# Reading a nanobody's interface with NrdH-redoxin, swap by swap

The target is NrdH-redoxin from Gracilibacillus, a small redox protein of the thioredoxin family.

Target sequence: MRKQHVIVYISDDCEACDHLVEFLRNHKVNFTLKNTSEDKVFLKELQQKNIYVTPAVLIGDSHKILGFDKEKLRRILGF

Starting nanobody: QVQLVESGGGLVQPGRSLRLSCAASGYTLSSSLVAWYRQAPGKQRELVASIFRSGSTNYADSVKGRFTISRDNGKNTVYLQMNSLKPEDTAVYYCNVNYYDYWGQGTQVTVSS

Predicted complex (target, then binder):
Amino acid sequence: MRKQHVIVYISDDCEACDHLVEFLRNHKVNFTLKNTSEDKVFLKELQQKNIYVTPAVLIGDSHKILGFDKEKLRRILGF
Amino acid sequence: QVQLVESGGGLVQPGRSLRLSCAASGYTLSSSLVAWYRQAPGKQRELVASIFRSGSTNYADSVKGRFTISRDNGKNTVYLQMNSLKPEDTAVYYCNVNYYDYWGQGTQVTVSS
Repeated sequence: MRKQHVIVYISDDCEACDHLVEFLRNHKVNFTLKNTSEDKVFLKELQQKNIYVTPAVLIGDSHKILGFDKEKLRRILGF
Repeated sequence: QVQLVESGGGLVQPGRSLRLSCAASGYTLSSSLVAWYRQAPGKQRELVASIFRSGSTNYADSVKGRFTISRDNGKNTVYLQMNSLKPEDTAVYYCNVNYYDYWGQGTQVTVSS
């Protein structure tokens, strides 16, 4: 399975964001982090995709995972 | 730019304690999830303990009740207090800023009779 580009959107005051990041790092997943509280461009990116929650994970061009969903992450990323 | 420096490792007998420190420059540690990992020779790196931005903590089962992670925001430093050390705890310990995958150089902990 080819590796897919993973983008993680987080915000300040988001406990689930830290759980997700811990989970991804522990499984050695490479990802780009975008903190919507630090740069409003990232918030606009999510809103343009009709996403209004953090954390959100975009995998390749086809998967949008809302919230911290371990089972979906394991299935799509193959671990 | 960002540097993480671990210290406090050493050679100790089983049952003794060590306190590891992870001091940062160029980054405010309270802005990220910070974790301690360890790696024994020939083994995969494993998560030991995490401290979240909120101050909540998480521990590997093998160290629960023996290790305590903490953060001193005034010193921009995260600590790992390791009590009741066992030979199985022998490893290089690394701290990591999980958001940006920043790592220190590691500090050796050796627990041996």

The site centers on an acidic helix of the target, bearing Glu15, Asp18, Val21, Glu22 and Arg25. Beside it lie a loop holding Asp12 and Asp13 and strands carrying Ile10 and Leu33.

Nothing here has been made or assayed; all structures and binding effects are predictions. Numbering runs sequentially along each chain, without an antibody scheme. Each round tries swaps in the nanobody against the reference, the best design so far.

## Round 1: Y99T

Y99T is expected to reduce affinity sharply. In CDR3, Tyr99 rests against the target's Ile10, Val21 and Leu33 and hydrogen-bonds to Asp18. The threonine variant has no reliable placement, perhaps because so short a side chain cannot fill that space.

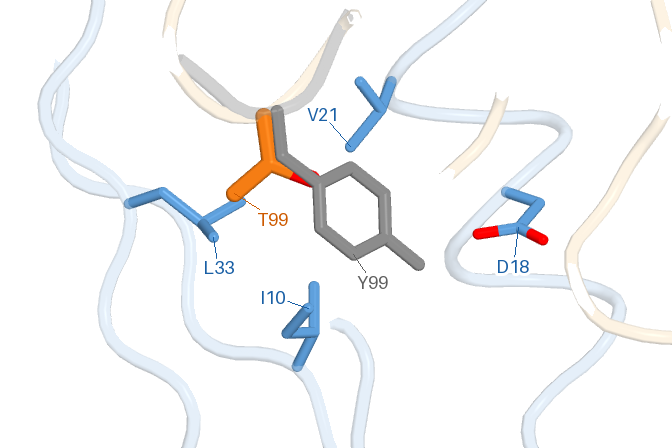
Y99T overlaid on the reference pose near Ile10, Asp18, Val21 and Leu33, with the old side chain gray, the new orange and target residues blue. The close-ups each come from a single predicted structure, whose polar contacts are dashed; the text goes by what most predictions agree on, which may be fewer bonds.

## Round 2: R53F/S54D/N58D/Y100R

With R53F/S54D/N58D/Y100R, predicted affinity falls steeply, and the pose becomes uncertain. The swaps remove Arg53's salt bridges to the target's Asp12 and Asp18, and put acids where Ser54 and Asn58 hydrogen-bond to its Glu15 and Glu22. Repulsion is plausible, though no single swap can be blamed.

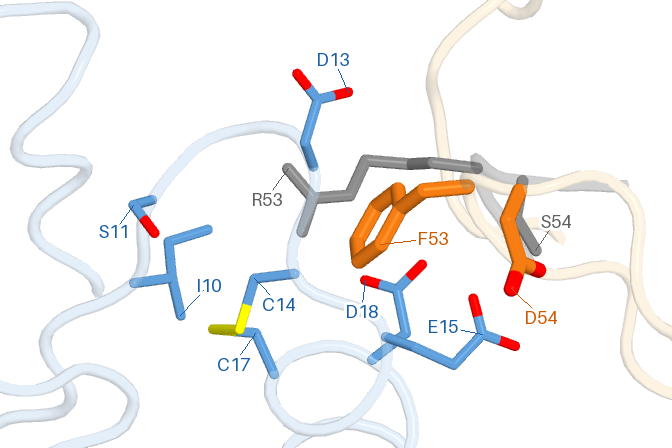
R53F and S54D overlaid on the reference pose near target Asp13, Glu15 and Asp18.

## Round 3: N98L

N98L is computed to be favorable. Like asparagine, CDR3's new leucine touches the target's Arg25 and hydrogen-bonds to it through the backbone, but it also reaches Glu22. Covering the greasy stems of these long side chains may outweigh the salt bridges lost to target Asp12 and Arg25. This variant becomes the reference.

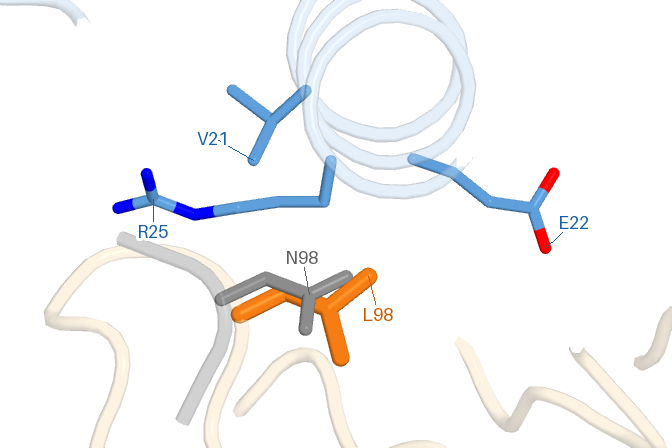
N98L beside target Val21, Glu22 and Arg25.

## Round 4: Y100R

Y100R leaves predicted affinity essentially unchanged. Tyr100 in CDR3 leans on the target's Leu33, whereas arginine only grazes Arg25 and Glu38. The new charge finds no firm partner, and the swap is not kept.

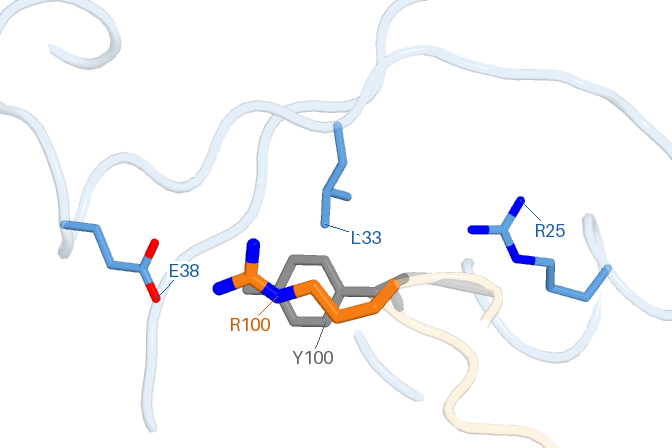
Y100R near target Arg25, Leu33 and Glu38.

## Round 5: L33A

L33A is computed to be strongly unfavorable. The nanobody's Leu33, in CDR1, sits against the target's Asp18 and Val21; alanine hardly reaches Asp18. Arg53 also loses its hydrogen bonds to the target backbone at Ser11 and Cys14, suggesting that leucine helps seat the neighboring loop in this pose.

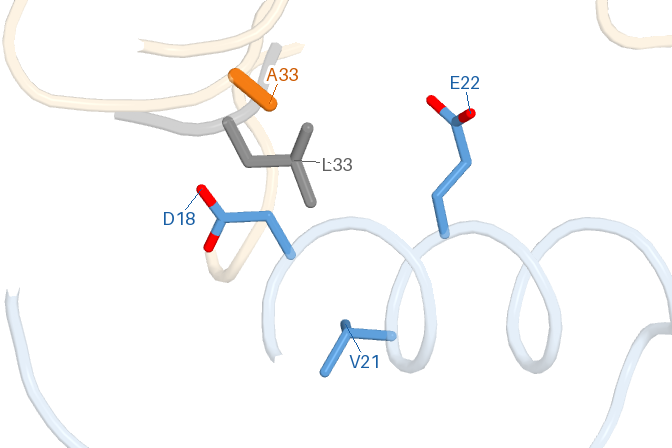
L33A facing target Asp18, Val21 and Glu22.

## Round 6: L33F/R53K/S54E/Y99F

Predicted affinity drops heavily with L33F/R53K/S54E/Y99F, and no dependable pose emerges. Phe99 lacks tyrosine's hydrogen-bonding hydroxyl, Lys53 offers fewer donors than arginine, Phe33 adds bulk, and Glu54 replaces a partner of the target's Glu15 with a like charge. Any of these could contribute.

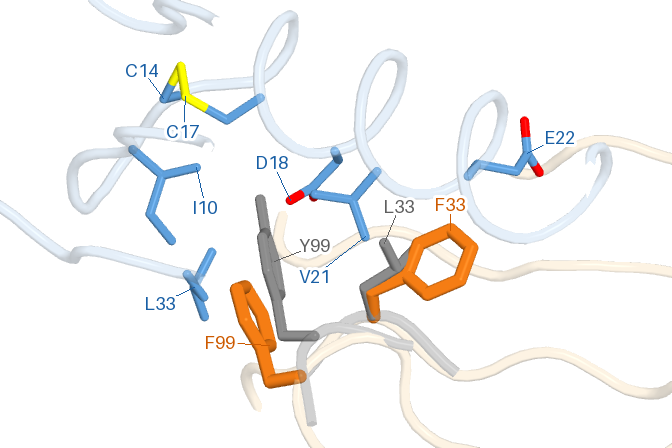
Y99F and L33F overlaid on the reference pose near target Ile10, Asp18 and Val21.

## Round 7: R53P

R53P is expected to reduce affinity. Proline still touches the target's Asp18 but cannot supply arginine's salt bridge or its hydrogen bonds to Ser11 and Cys14. Neighboring Ser54 and Ser56 also release the target's Glu15, so the rigid ring may disturb CDR2 more widely.

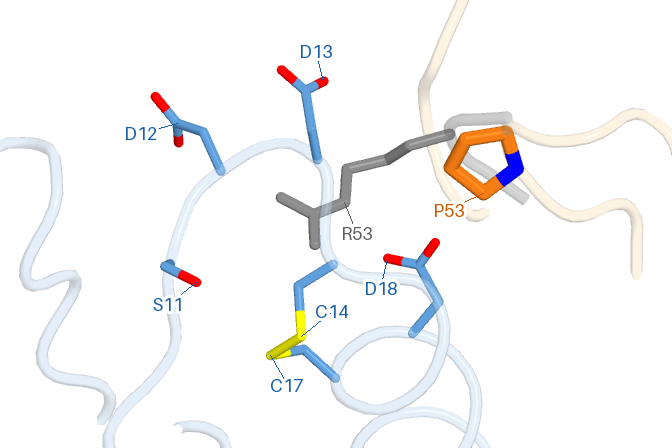
R53P beside target Ser11, Cys14 and Asp18.

## Round 8: L98I

Predicted affinity falls with L98I. Isoleucine keeps leucine's contacts with the target's Glu22 and Arg25 and adds Val21. However, the nanobody's Leu33 loses that valine, and Asn58 loses its hydrogen bond to target Glu22. Branching nearer the backbone may displace these neighbors.

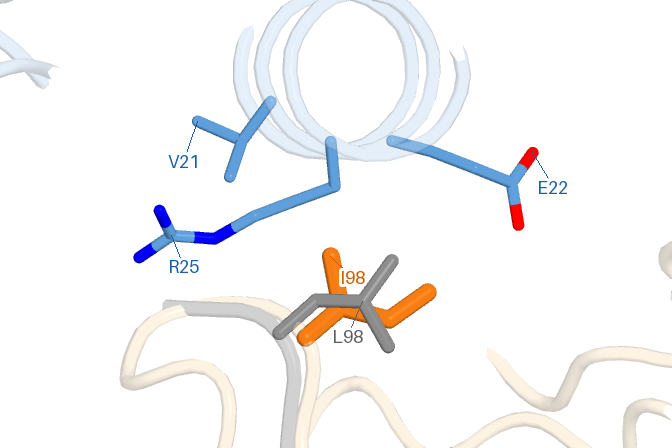
L98I against target Val21, Glu22 and Arg25.

## Round 9: L33W

L33W is expected to reduce affinity greatly. Tryptophan trades leucine's contacts with the target's Asp18 and Val21 for contact and a hydrogen bond with Glu22. As with alanine, Arg53 lets go of the target backbone. With these neighbors, leucine seems to be the size that fits.

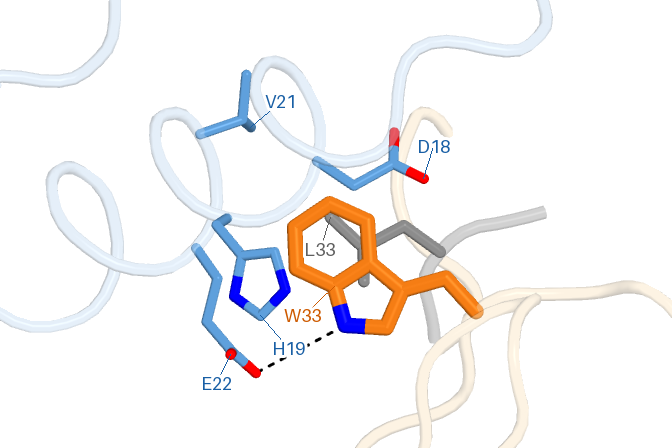
L33W near target Asp18, Val21 and Glu22.

## Round 10: R53Q/N58Y/Y99N/D101Y

R53Q/N58Y/Y99N/D101Y is computed to be highly unfavorable, with no trustworthy pose. It removes both Arg53's charge and Tyr99's ring, while placing bulky tyrosines at positions that meet the target's Glu22 and Arg25. The separate effects cannot be untangled.

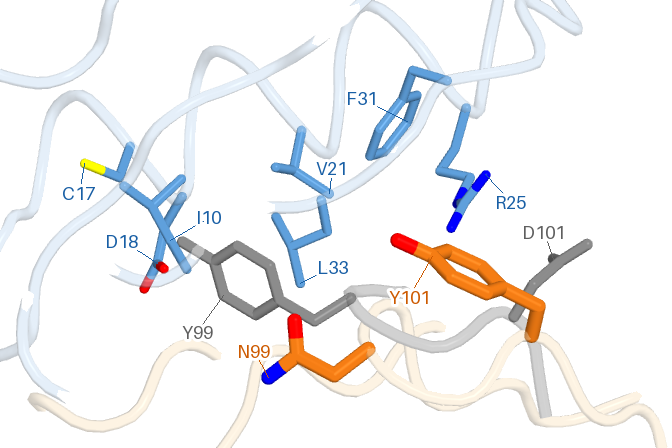
Y99N and D101Y overlaid on the reference pose near target Ile10, Asp18 and Arg25.

## Round 11: L33A/S50Q/Y99L/Y100R

With L33A/S50Q/Y99L/Y100R, predicted affinity rises. The nanobody shifts, and Ala33 now touches the target's Asp18 and hydrogen-bonds to it through its backbone. Leu99 gives up target Val21 and Leu33, lying instead against Ile10, Asp12, Cys17 and Asp18, with a backbone hydrogen bond to Asn35. Arg100 forms a salt bridge with target Asp12, which also gains the nanobody's Tyr27 and Ser31 as partners. Gln50 only brushes target Glu22, where serine made a hydrogen bond.

Alone, L33A is computed to be very costly and Y100R neutral, so the gain appears to depend on the combination and its new pose. All four swaps carry into the new reference.

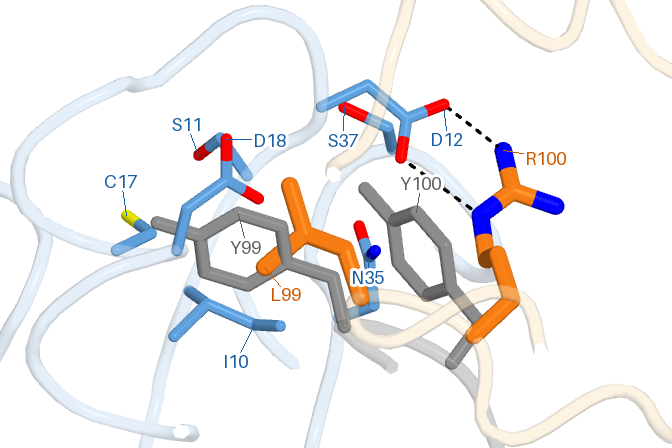
Y99L and Y100R near target Ile10, Asp12 and Asn35, with the old binder overlaid on the new pose.

## Round 12: S32R/A33P/F52W/D101G

S32R/A33P/F52W/D101G is expected to reduce affinity severely, and the pose is left unresolved. Pro33 has no backbone NH to offer the target's Asp18, and Gly101 cannot keep the salt bridge to its Arg25. Larger residues at nanobody positions 32 and 52 might also crowd the helix.

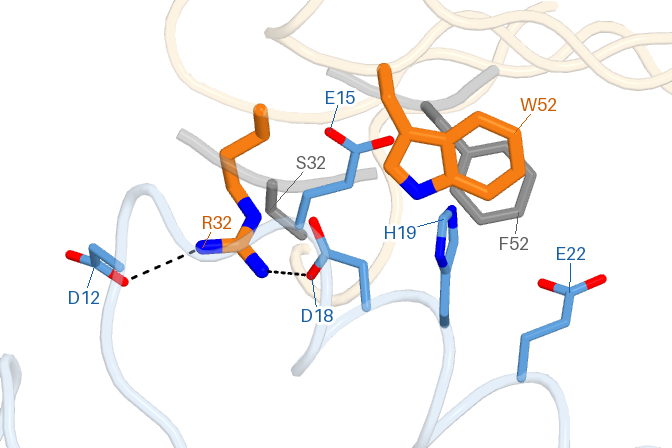
F52W and S32R near target Asp12, Asp18 and Glu22.

## Round 13: Y27E

Predicted affinity plunges with Y27E. Tyr27 in CDR1 lies against the target's Asp12 and hydrogen-bonds to it, while glutamate makes no lasting contact, probably because the acids repel. Hydrogen bonds from Ser31 to target Asp13 and from Tyr37 to target Arg25 also disappear.

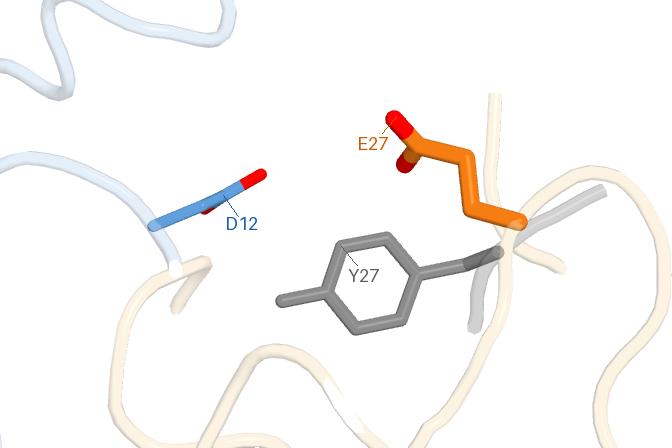
Y27E near target Asp12.

## Round 14: S32P/F52W/R100K/Y102K

S32P/F52W/R100K/Y102K is computed to be deeply unfavorable. The swaps alter Arg100, which pairs with the target's Asp12, and Tyr102, which hydrogen-bonds to its Glu38, as well as CDR1 and CDR2. Without a credible pose the cause is unclear, but added positive charge evidently does not guarantee a better prediction.

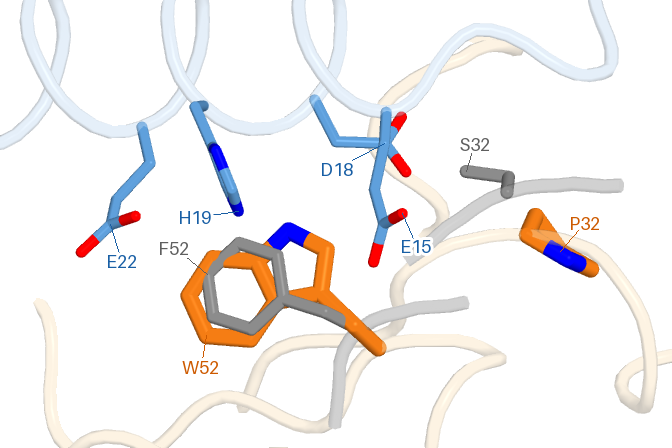
F52W and S32P near target Asp18, His19 and Glu22.

## Round 15: S31D

S31D is expected to reduce affinity by a wide margin. Aspartate preserves this CDR1 position's backbone hydrogen bond with the target's Asp13, but loses serine's side-chain bond to it. It also brings a negative charge close to target Asp12, the likely source of the penalty.

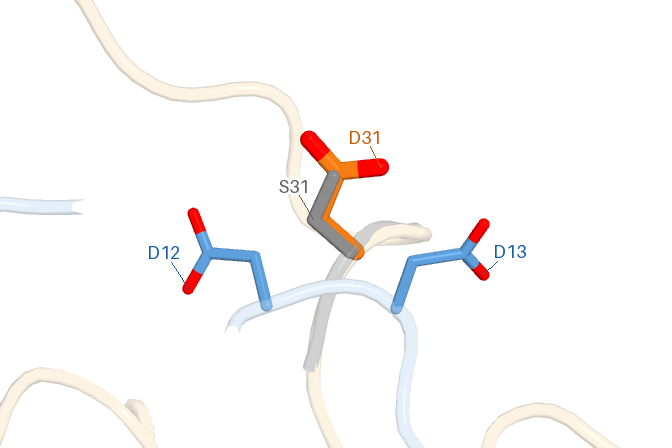
S31D beside target Asp12 and Asp13.

## Round 16: F52W

F52W is computed to be unfavorable. Both rings cover the target's Asp18, His19 and Glu22, so the extra bulk reaches nothing new. Meanwhile Ser54 loses its hydrogen bonds to target Glu15, perhaps because tryptophan nudges CDR2 away.

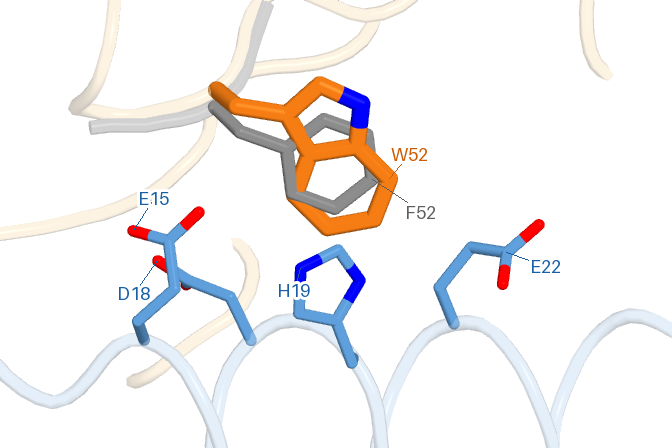
F52W against target Glu15, Asp18, His19 and Glu22.

## Round 17: R53H

With R53H, predicted affinity holds about level. In the shifted pose, Arg53 forms a salt bridge and a hydrogen bond with the target's Asp13. Histidine loses these but still touches Asp13, and its backbone hydrogen-bonds to target Asp18, which may compensate. The reference keeps arginine.

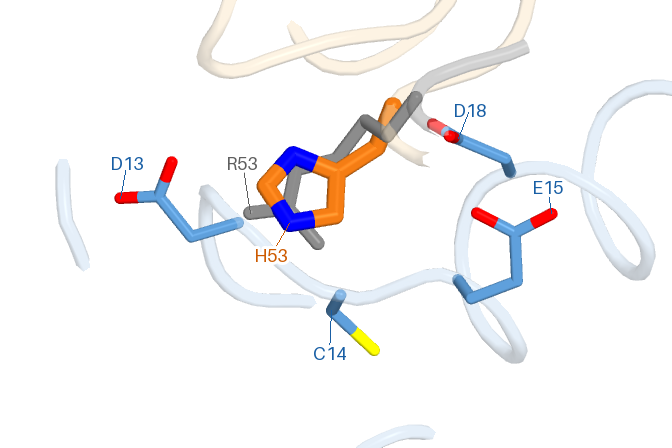
R53H near target Asp13 and Asp18.

## What the predictions favor

The best design is the one from round 11, carrying L33A/S50Q/N98L/Y99L/Y100R. Its predicted affinity is far above that of the start, and its interface is modelled with confidence.

Final nanobody: QVQLVESGGGLVQPGRSLRLSCAASGYTLSSSAVAWYRQAPGKQRELVAQIFRSGSTNYADSVKGRFTISRDNGKNTVYLQMNSLKPEDTAVYYCNVLLRDYWGQGTQVTVSS

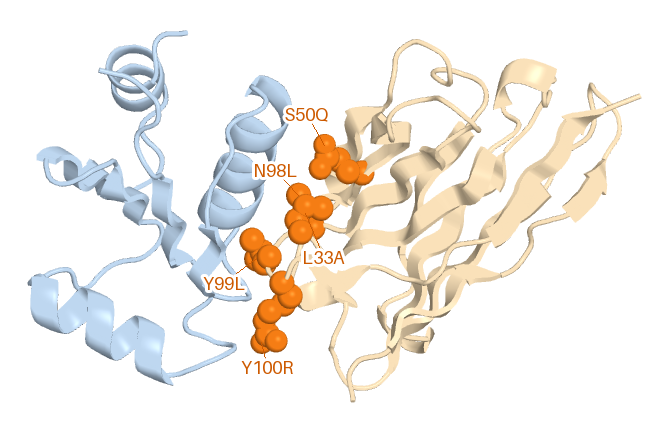
The whole final complex, with the target pale blue, the nanobody pale orange and side chains that differ from the start as orange spheres.

Around the target's Asp12 and Asp13, the predictions favor hydrogen-bond donors and well-placed positive charge: Tyr27, Ser31, Arg100 and Arg53, with histidine tolerated at the last. Along the helix, they favor Phe52 over tryptophan, with Ser54 free to bond to target Glu15. In CDR3, Leu98 and Leu99 provide hydrophobic contact with target Val21 and Ile10. Tyr37, Asn96 and Asp101 meet the target's Arg25 and Tyr102 meets its Glu38, though none of these is swapped alone.

The things to avoid are acids facing the target's acidic loop, proline at nanobody position 53, and isoleucine in place of Leu98. Positions 33, 99 and 100 are best chosen together: a small Ala33 is favored only in the shifted pose, alongside Gln50, Leu99 and Arg100.